The starting design is a nanobody (VHH) modelled against helices and an adjoining loop of FlgN from Desulfobacteraceae.

Target: MKKNFKAVEDTLNRLYDIQADHLASFDKQALPDLEQQSAERDIEVSRLIRNVDILVKQQQIETGAETESMVFFLNNRVTKLLEQNRALQVKVHAVRDNIKNRMKQLSKGTSVIGSYRSSATAASKAKVISITN

Starting design: DVQLQESGGGSVQAGGSLTLSCTASGLTSSLYYMGWYRQAPGKERELIATIFKSGYIIYKDSVQGRFIITRDNTGDNTKSTVTLQMNRLKPEDTAVYYCNTWDETTSVRTWGQGTRVTVSS

Folding the sequences together gives this model.
């Protein structure tokens, strides 16, 4: 049905726009909200998966050139989303590594006399930030 | 310093409605988005809804169509109020609901104290 294809197209476009905005947020001086960004992407990915499943079930009844055209369209759009996702992974990992290094330097400055347990606590907080990955 | 005041929680029977309110004060004009998380007993805190500065809204699938987030900035530039209208409540919606803000300028998240919502069957 035309409606099922439109739902997939709309979800693909929303996810592409969201991922573009997330990529651009790494060009700012302040750290982006990694946890929120990951939650936003997860919500739209779940919608995409559901809408694609509905579309695929419909197409098991219909075959031919229209199906081939839709597969080509979906493959093209998914490829673009995967390219964005790969770029996002690089950006998120860089932020996470930067935070780890800064926390290690803080522990070094305090651990001339201080405790290594503070480093473990900082690493736990860094993991919370990286959950948005 | 940003401070959040939450209200509107309570107990309701399944199928009922509640409206949560959150007023952020001490804002600068750079505050970009506000949202609601919830945490059920024994579970991790989860995102429910976010309203962006642009007016774009995201809902978790399990609440979409039942919950409505709105923002009112018509007052003082130093305050913003966000509401979460919760309709057709289910026992699964029982949780502590947390308002939060994200300041894009400072990369600081501020959490509300939490408002308990209990939905009985």
């Amino acid at each position: 049905m035309k409606k099922n294809f439109k739902a997939v197209e709309d979800t693909l476009n929303r996810l592409y726009d969201i991922q573009a905005d997330h990529l651009a947020s790494f060009d700012k001086q302040a750290l982006p909200d990694l946890e929120q960004q990951s939650a936003e992407r997860d919500i739209e990915v779940s919608r995409l998966i559901r809408n694609v499943d509905i579309l695929v079930k419909q197409q098991q009844i219909e075959t031919g050139a229209e199906t081939e055209s839709m597969v080509f369209f979906l493959n093209n759009r998914v490829t673009k989303l995967l390219e964005q996702n790969r770029a996002l992974q690089v950006k998120v990992h860089a932020v996470r590594d930067n935070i780890k290094n800064r926390m290690k330097q803080l522990s070094k400055g305090t651990s001339v006399i201080g405790s290594y347990r503070s480093s473990a606590t900082a690493a736990s907080k860094a993991k919370v930030i990286s959950i948005t990955n | 310093d940003v401070q959040l005041q939450e209200s509107g929680g309570g107990s309701v029977q399944a199928g009922g409605s509640l409206t949560l309110s959150c007023t952020a004060s001490g804002l600068t004009s750079s505050l970009y988005y506000m949202g609601w998380y919830r945490q059920a007993p024994g579970k991790e805190r989860e995102l429910i809804a976010t309203i962006f500065k642009s007016g774009y809204i995201i809902y978790k699938d399990s609440v979409q169509g039942r919950f409505i987030i709105t923002r009112d900035n018509t007052g003082d530039n130093t305050k913003s109020t966000v509401t979460l209208q919760m309709n057709r409540l289910k026992p699964e919606d029982t949780a502590v609901y947390y308002c939060n803000t994200w300041d894009e300028t400072t990369s600081v998240r501020t959490w509300g104290q939490g408002t308990r919502v209990t939905v009985s069957s």

Numbering is sequential along each chain. CDR3 meets the target's loop at Leu31, Pro32 and Asp33, while CDR1, CDR2 and framework residues converge on target Gln36 and Glu40. Binder Tyr59, Asp61 and Gln64 engage target Arg47. All structures and mutational effects are computed predictions, not measurements. Each step is compared with the reference, the best design so far.

Step 1 combines Y59Q and R109L. Binder Tyr59 (CDR2) hydrogen-bonds through its backbone to target Arg47, and Arg109 (CDR3) forms a salt bridge with target Asp33. In silico, affinity declines relative to the reference. The variant cannot be placed reliably, though leucine's inability to pair with aspartate may contribute.

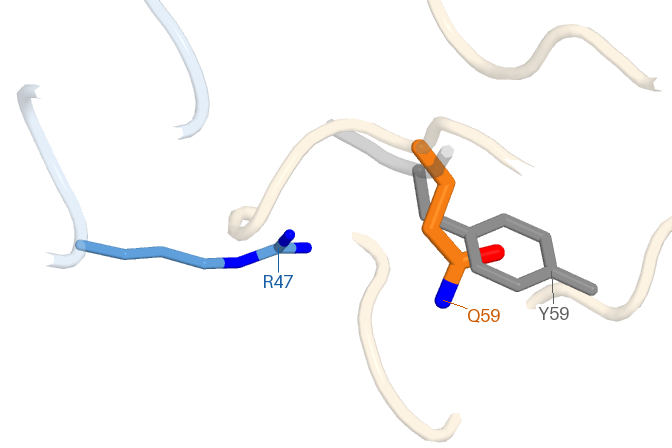
Y59Q near target Arg47, overlaid on the reference pose, with the old side chain gray, the new one orange and target residues blue. Each close-up shows one of several predicted models, with close polar atoms joined by dashes; a bond that most other predictions lack is treated as absent in the text.

Step 2 makes Y56D and I58M in CDR2, where Tyr56 grazes target Arg14, Ile18 and Glu44, and Ile58 rests on target Glu40. As a result, predicted affinity decreases. The binding mode is uncertain, but the new aspartate could be repelled by nearby target carboxylates.

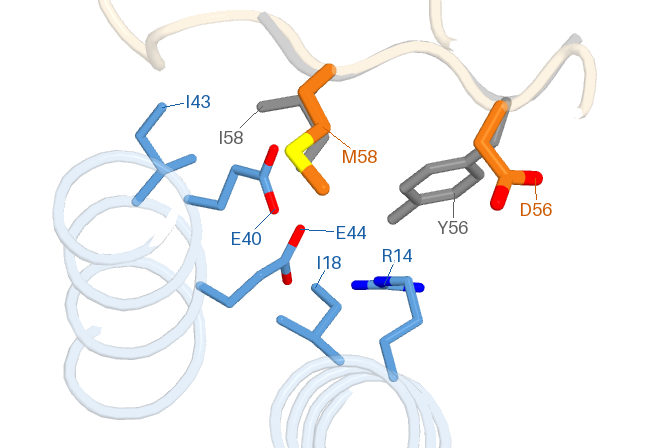
Y56D and I58M overlaid on the reference pose, near target Arg14, Ile18, Glu40 and Glu44.

Step 3 pairs I58F with S107K. Binder Ile58 contacts target Glu40, while Ser107 (CDR3) lies against target Leu31 and hydrogen-bonds to its backbone. Modelled binding is weaker than that of the reference. Both replacements are bulkier, but without a dependable pose the cause remains open.

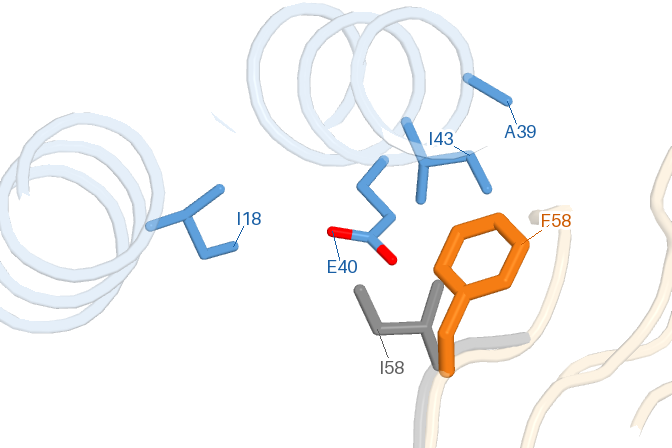
I58F overlaid on the reference pose, among target Ile18, Ala39, Glu40 and Ile43.

Step 4 introduces Y56L and W102F. Binder Tyr56 makes only glancing contacts, and Trp102 (CDR3) covers target Pro32 and Asp33. In silico, affinity falls below that of the reference. No trustworthy pose emerges to explain why.

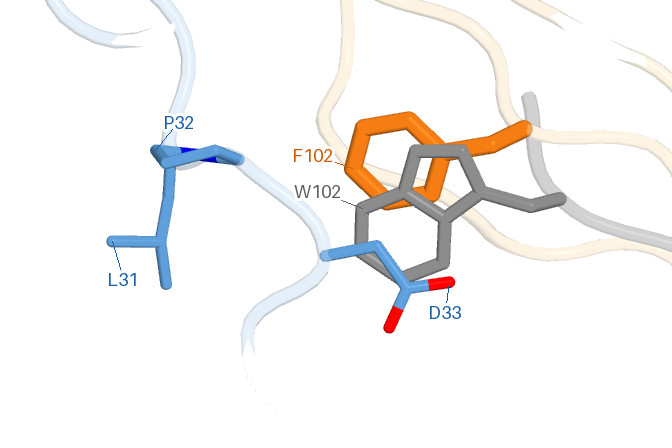
W102F beside target Leu31, Pro32 and Asp33.

Step 5 combines W102F with F52K, replacing a CDR2 ring that leans on target Glu40. Predicted affinity increases sharply, and this variant becomes the reference. Lys52 forms salt bridges with target Asp21 and Glu40, while Phe102 keeps the tryptophan's contacts. Binder Tyr32 and Tyr56 gain hydrogen bonds to target Asp21 and the Arg14 backbone, respectively. A cation between two carboxylates plausibly drives the gain, since W102F did not help in its previous pairing.

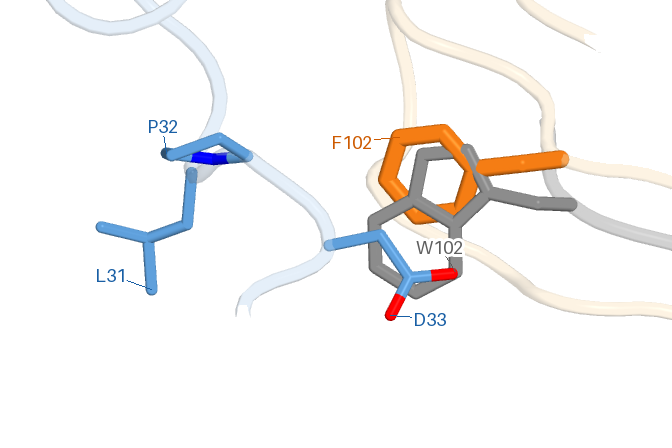
W102F against target Leu31, Pro32 and Asp33.

Step 6 makes K52Y and F102Y, altering the lysine that bridges target Asp21 and Glu40 and the ring over target Pro32 and Asp33. Binding is predicted to be much weaker than that of the reference. Tyr52 offers only a hydrogen bond to target Glu40, and Tyr102 trades target Pro32 for a hydrogen bond to the Leu31 backbone. The new bonds from binder Tyr32 and Tyr56 also vanish. Neutral hydrogen bonds appear to substitute poorly for the charge pairing.

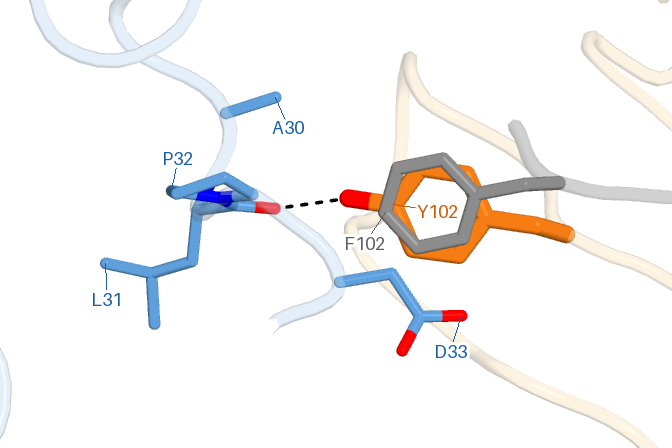
F102Y beside target Ala30, Leu31, Pro32 and Asp33.

Step 7 introduces Y33R and F102E. Binder Tyr33 (CDR1) hydrogen-bonds to target Asp33 and lies against it and Gln36, while Phe102 covers target Pro32 and Asp33. In silico, affinity declines and the pose shifts. Arg33 retains only target Gln36, and Glu102 makes no lasting contact. Removing two rings and placing an acid near target Asp33 probably unseats this patch.

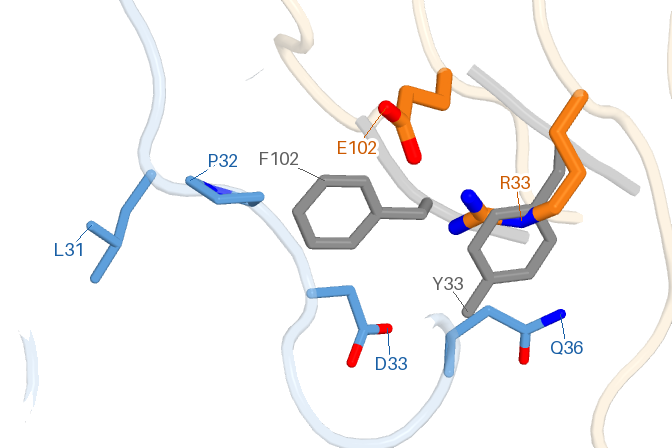
Y33R and F102E near target Leu31, Pro32, Asp33 and Gln36.

Step 8 pairs Y32K with R109K. Binder Tyr32 (CDR1) hydrogen-bonds to target Asp21, and Arg109 here bridges target Asp33 and Glu35. As a result, predicted affinity increases, and both mutations join the reference. Lys32 forms a salt bridge with target Asp21, while Lys109 rests on and pairs with target Asp33. The added charge pair may outweigh Lys32's proximity to target Lys28, although neither mutation is tested alone.

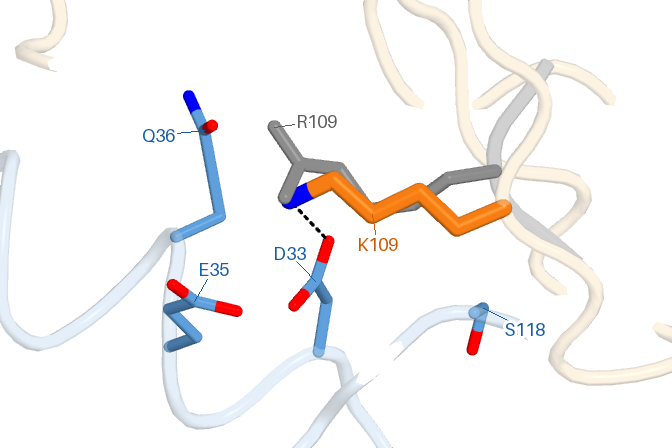
R109K near target Asp33, Glu35 and Gln36.

Step 9 makes F102L and S107D, changing the ring over target Pro32 and Asp33 and the serine bonded to target Leu31. Modelled binding is weaker than that of the reference. Leu102 only brushes target Asp33. Asp107 leaves target Leu31 for Ala30 and takes over a salt bridge to target Lys28 from binder Glu104. The exchange seemingly fails to offset the looser hold on the loop.

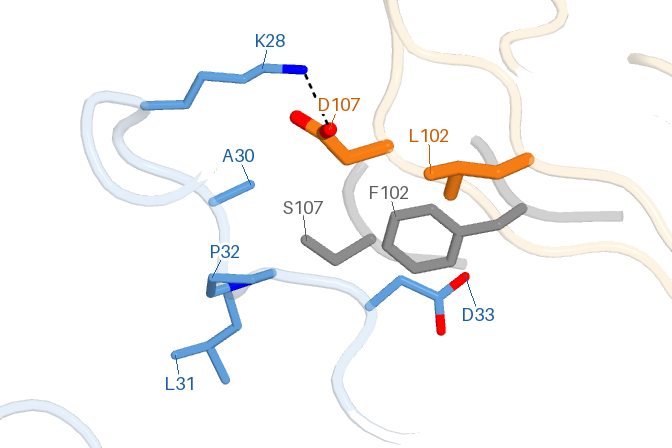
F102L and S107D along the target loop from Lys28 to Asp33.

Step 10 combines F102L, at the same ring, with E104Q, at the CDR3 glutamate paired with target Lys28. In silico, affinity declines steeply. Leu102 touches target Asp33 but not Pro32, and Gln104 merely skims target Ala30. As in step 9, binder Arg45 and Lys109 gain salt bridges to target Glu35, but here no acid takes over at target Lys28, which may explain the larger loss.

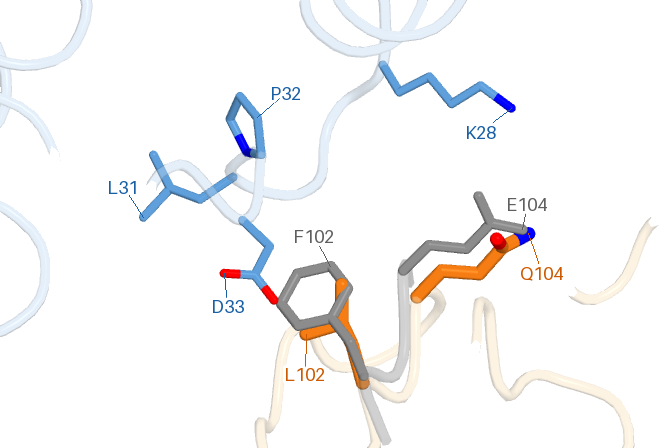
F102L and E104Q near target Lys28, Leu31, Pro32 and Asp33.

Step 11 introduces K52S and I57Q in CDR2. Lys52 bridges target Asp21 and Glu40, and the Ile57 backbone hydrogen-bonds to target Arg14. Predicted affinity decreases markedly. Neither new residue holds a stable contact. Serine is short and uncharged, so the result again points to the lysine, though I57Q may share responsibility.

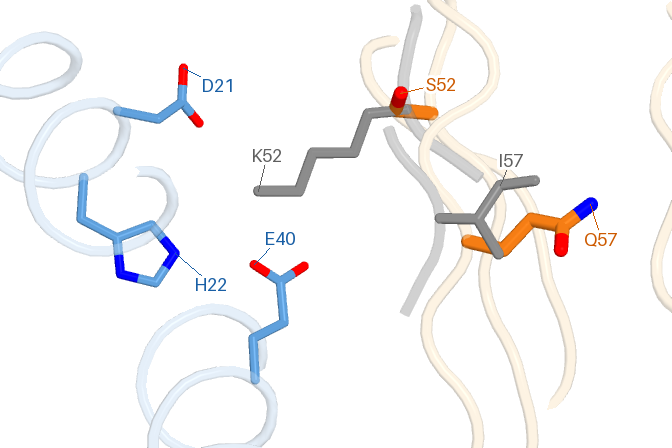
K52S and I57Q with target Asp21, His22 and Glu40.

Step 12 pairs Y56L with K109R. Binder Tyr56 lies on target Arg14 and Ile18 and bonds to the Arg14 backbone, while Lys109 pairs with target Asp33. Computed binding is on par with that of the reference, which is retained. Leu56 settles against target Asp17, Ile18 and Asp21, and Arg109 bridges target Asp33 and Glu35. Either cation seems adequate at 109, hinting that step 8 owed more to Y32K.

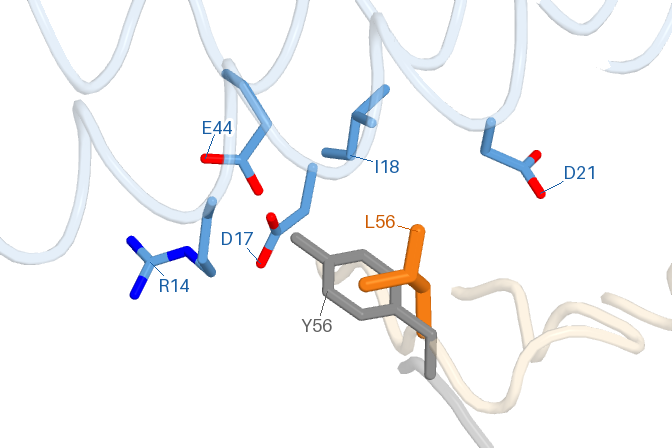
Y56L among target Arg14, Asp17, Ile18 and Asp21.

Step 13 makes Y56R and Y59H, replacing the binder tyrosines that contact target Arg14 and Ile18, and Arg47, respectively. In silico, affinity roughly matches the reference, which stays unchanged. Arg56 forms a salt bridge with target Asp21, and His59 keeps the backbone bond to target Arg47 while adding another hydrogen bond. With two binder lysines already on target Asp21, a third cation may add little.

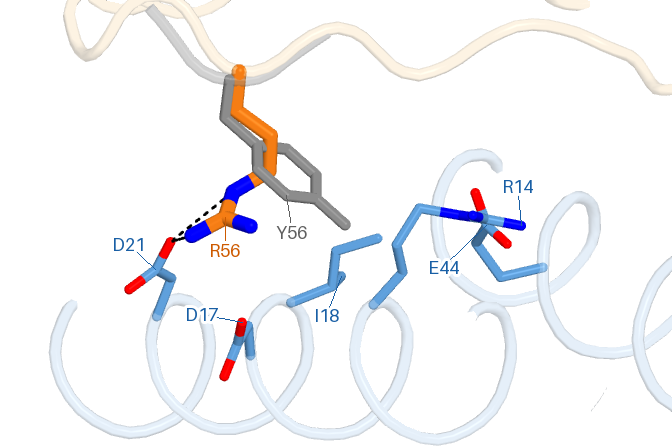
Y56R near target Arg14, Asp17, Ile18 and Asp21.

Step 14 introduces Y33F and Y56N. Binder Tyr33 hydrogen-bonds to target Asp33 and lies against it and Gln36, while Tyr56 contacts target Arg14 and Ile18. Predicted affinity holds, and the reference stands. Phe33 preserves the packing without the hydrogen bond, and Asn56 has no persistent partner. Both the hydroxyl at 33 and the ring at 56 appear dispensable.

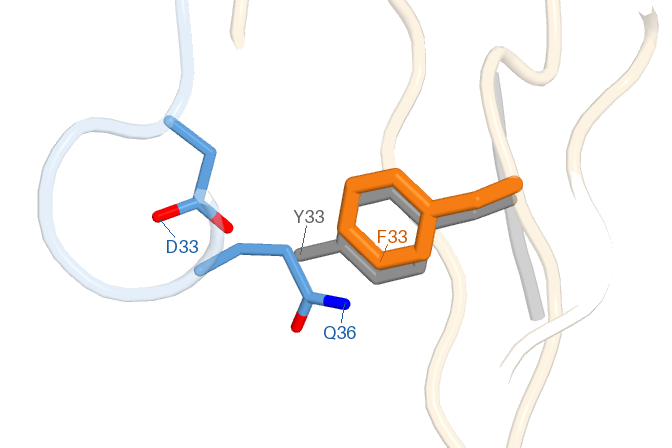
Y33F against target Asp33 and Gln36.

Step 15 combines Y33Q and K109S, changing two binder residues that bond to and rest on target Asp33. Modelled binding is far weaker than that of the reference. Gln33 hydrogen-bonds to target Gln36, Ser109 scarcely reaches target Asp33, and binder Lys52 loses its bridge to target Asp21. Withdrawing both ring and charge from target Asp33 probably loosens the wider interface.

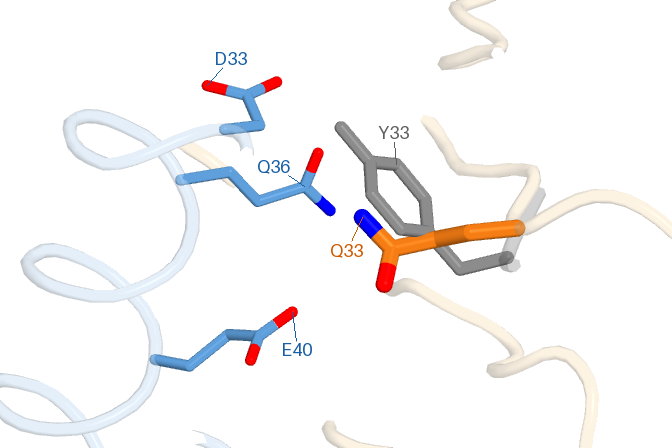
Y33Q near target Asp33, Gln36 and Glu40.

The best design is that of step 8, carrying Y32K, F52K, W102F and R109K. It is predicted to bind far better than the start, with moderate confidence in the modelled interface.

Final design: DVQLQESGGGSVQAGGSLTLSCTASGLTSSLKYMGWYRQAPGKERELIATIKKSGYIIYKDSVQGRFIITRDNTGDNTKSTVTLQMNRLKPEDTAVYYCNTFDETTSVKTWGQGTRVTVSS

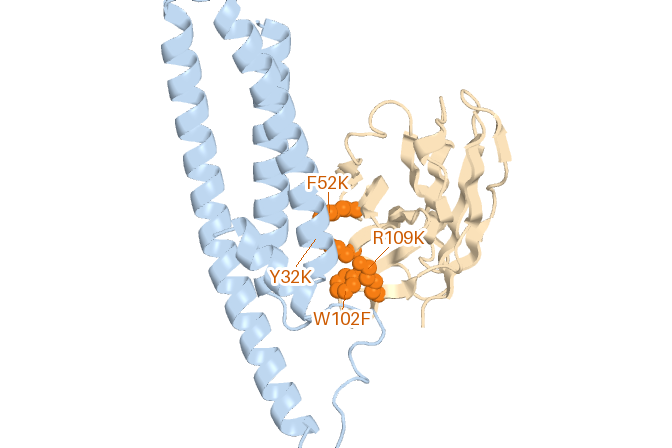
The final complex, with target in pale blue, binder in pale orange and side chains that differ from the start as orange spheres.

Because mutations were made in pairs, individual preferences remain inferences. The predictions favor cations facing the target's acids: lysine at binder position 52 between Asp21 and Glu40, probably lysine at 32 beside Asp21, and lysine or arginine at 109 against Asp33. They also favor aromatic rings, with phenylalanine at binder position 102 over target Pro32 and Asp33, and tyrosine or phenylalanine at 33 against target Asp33 and Gln36. An acid at binder position 104 suits target Lys28, and serine at 107 suits Leu31. Binder Tyr37 and Thr50 on target Gln36, and Asp61 on target Arg47 and Arg50, persist but are untested. Position 56 tolerates varied side chains in the improved design. The predictions disfavor neutral residues at 52, 104 or 109, loss of the ring at 33 or 102, and new acids at 56, 102 or 107.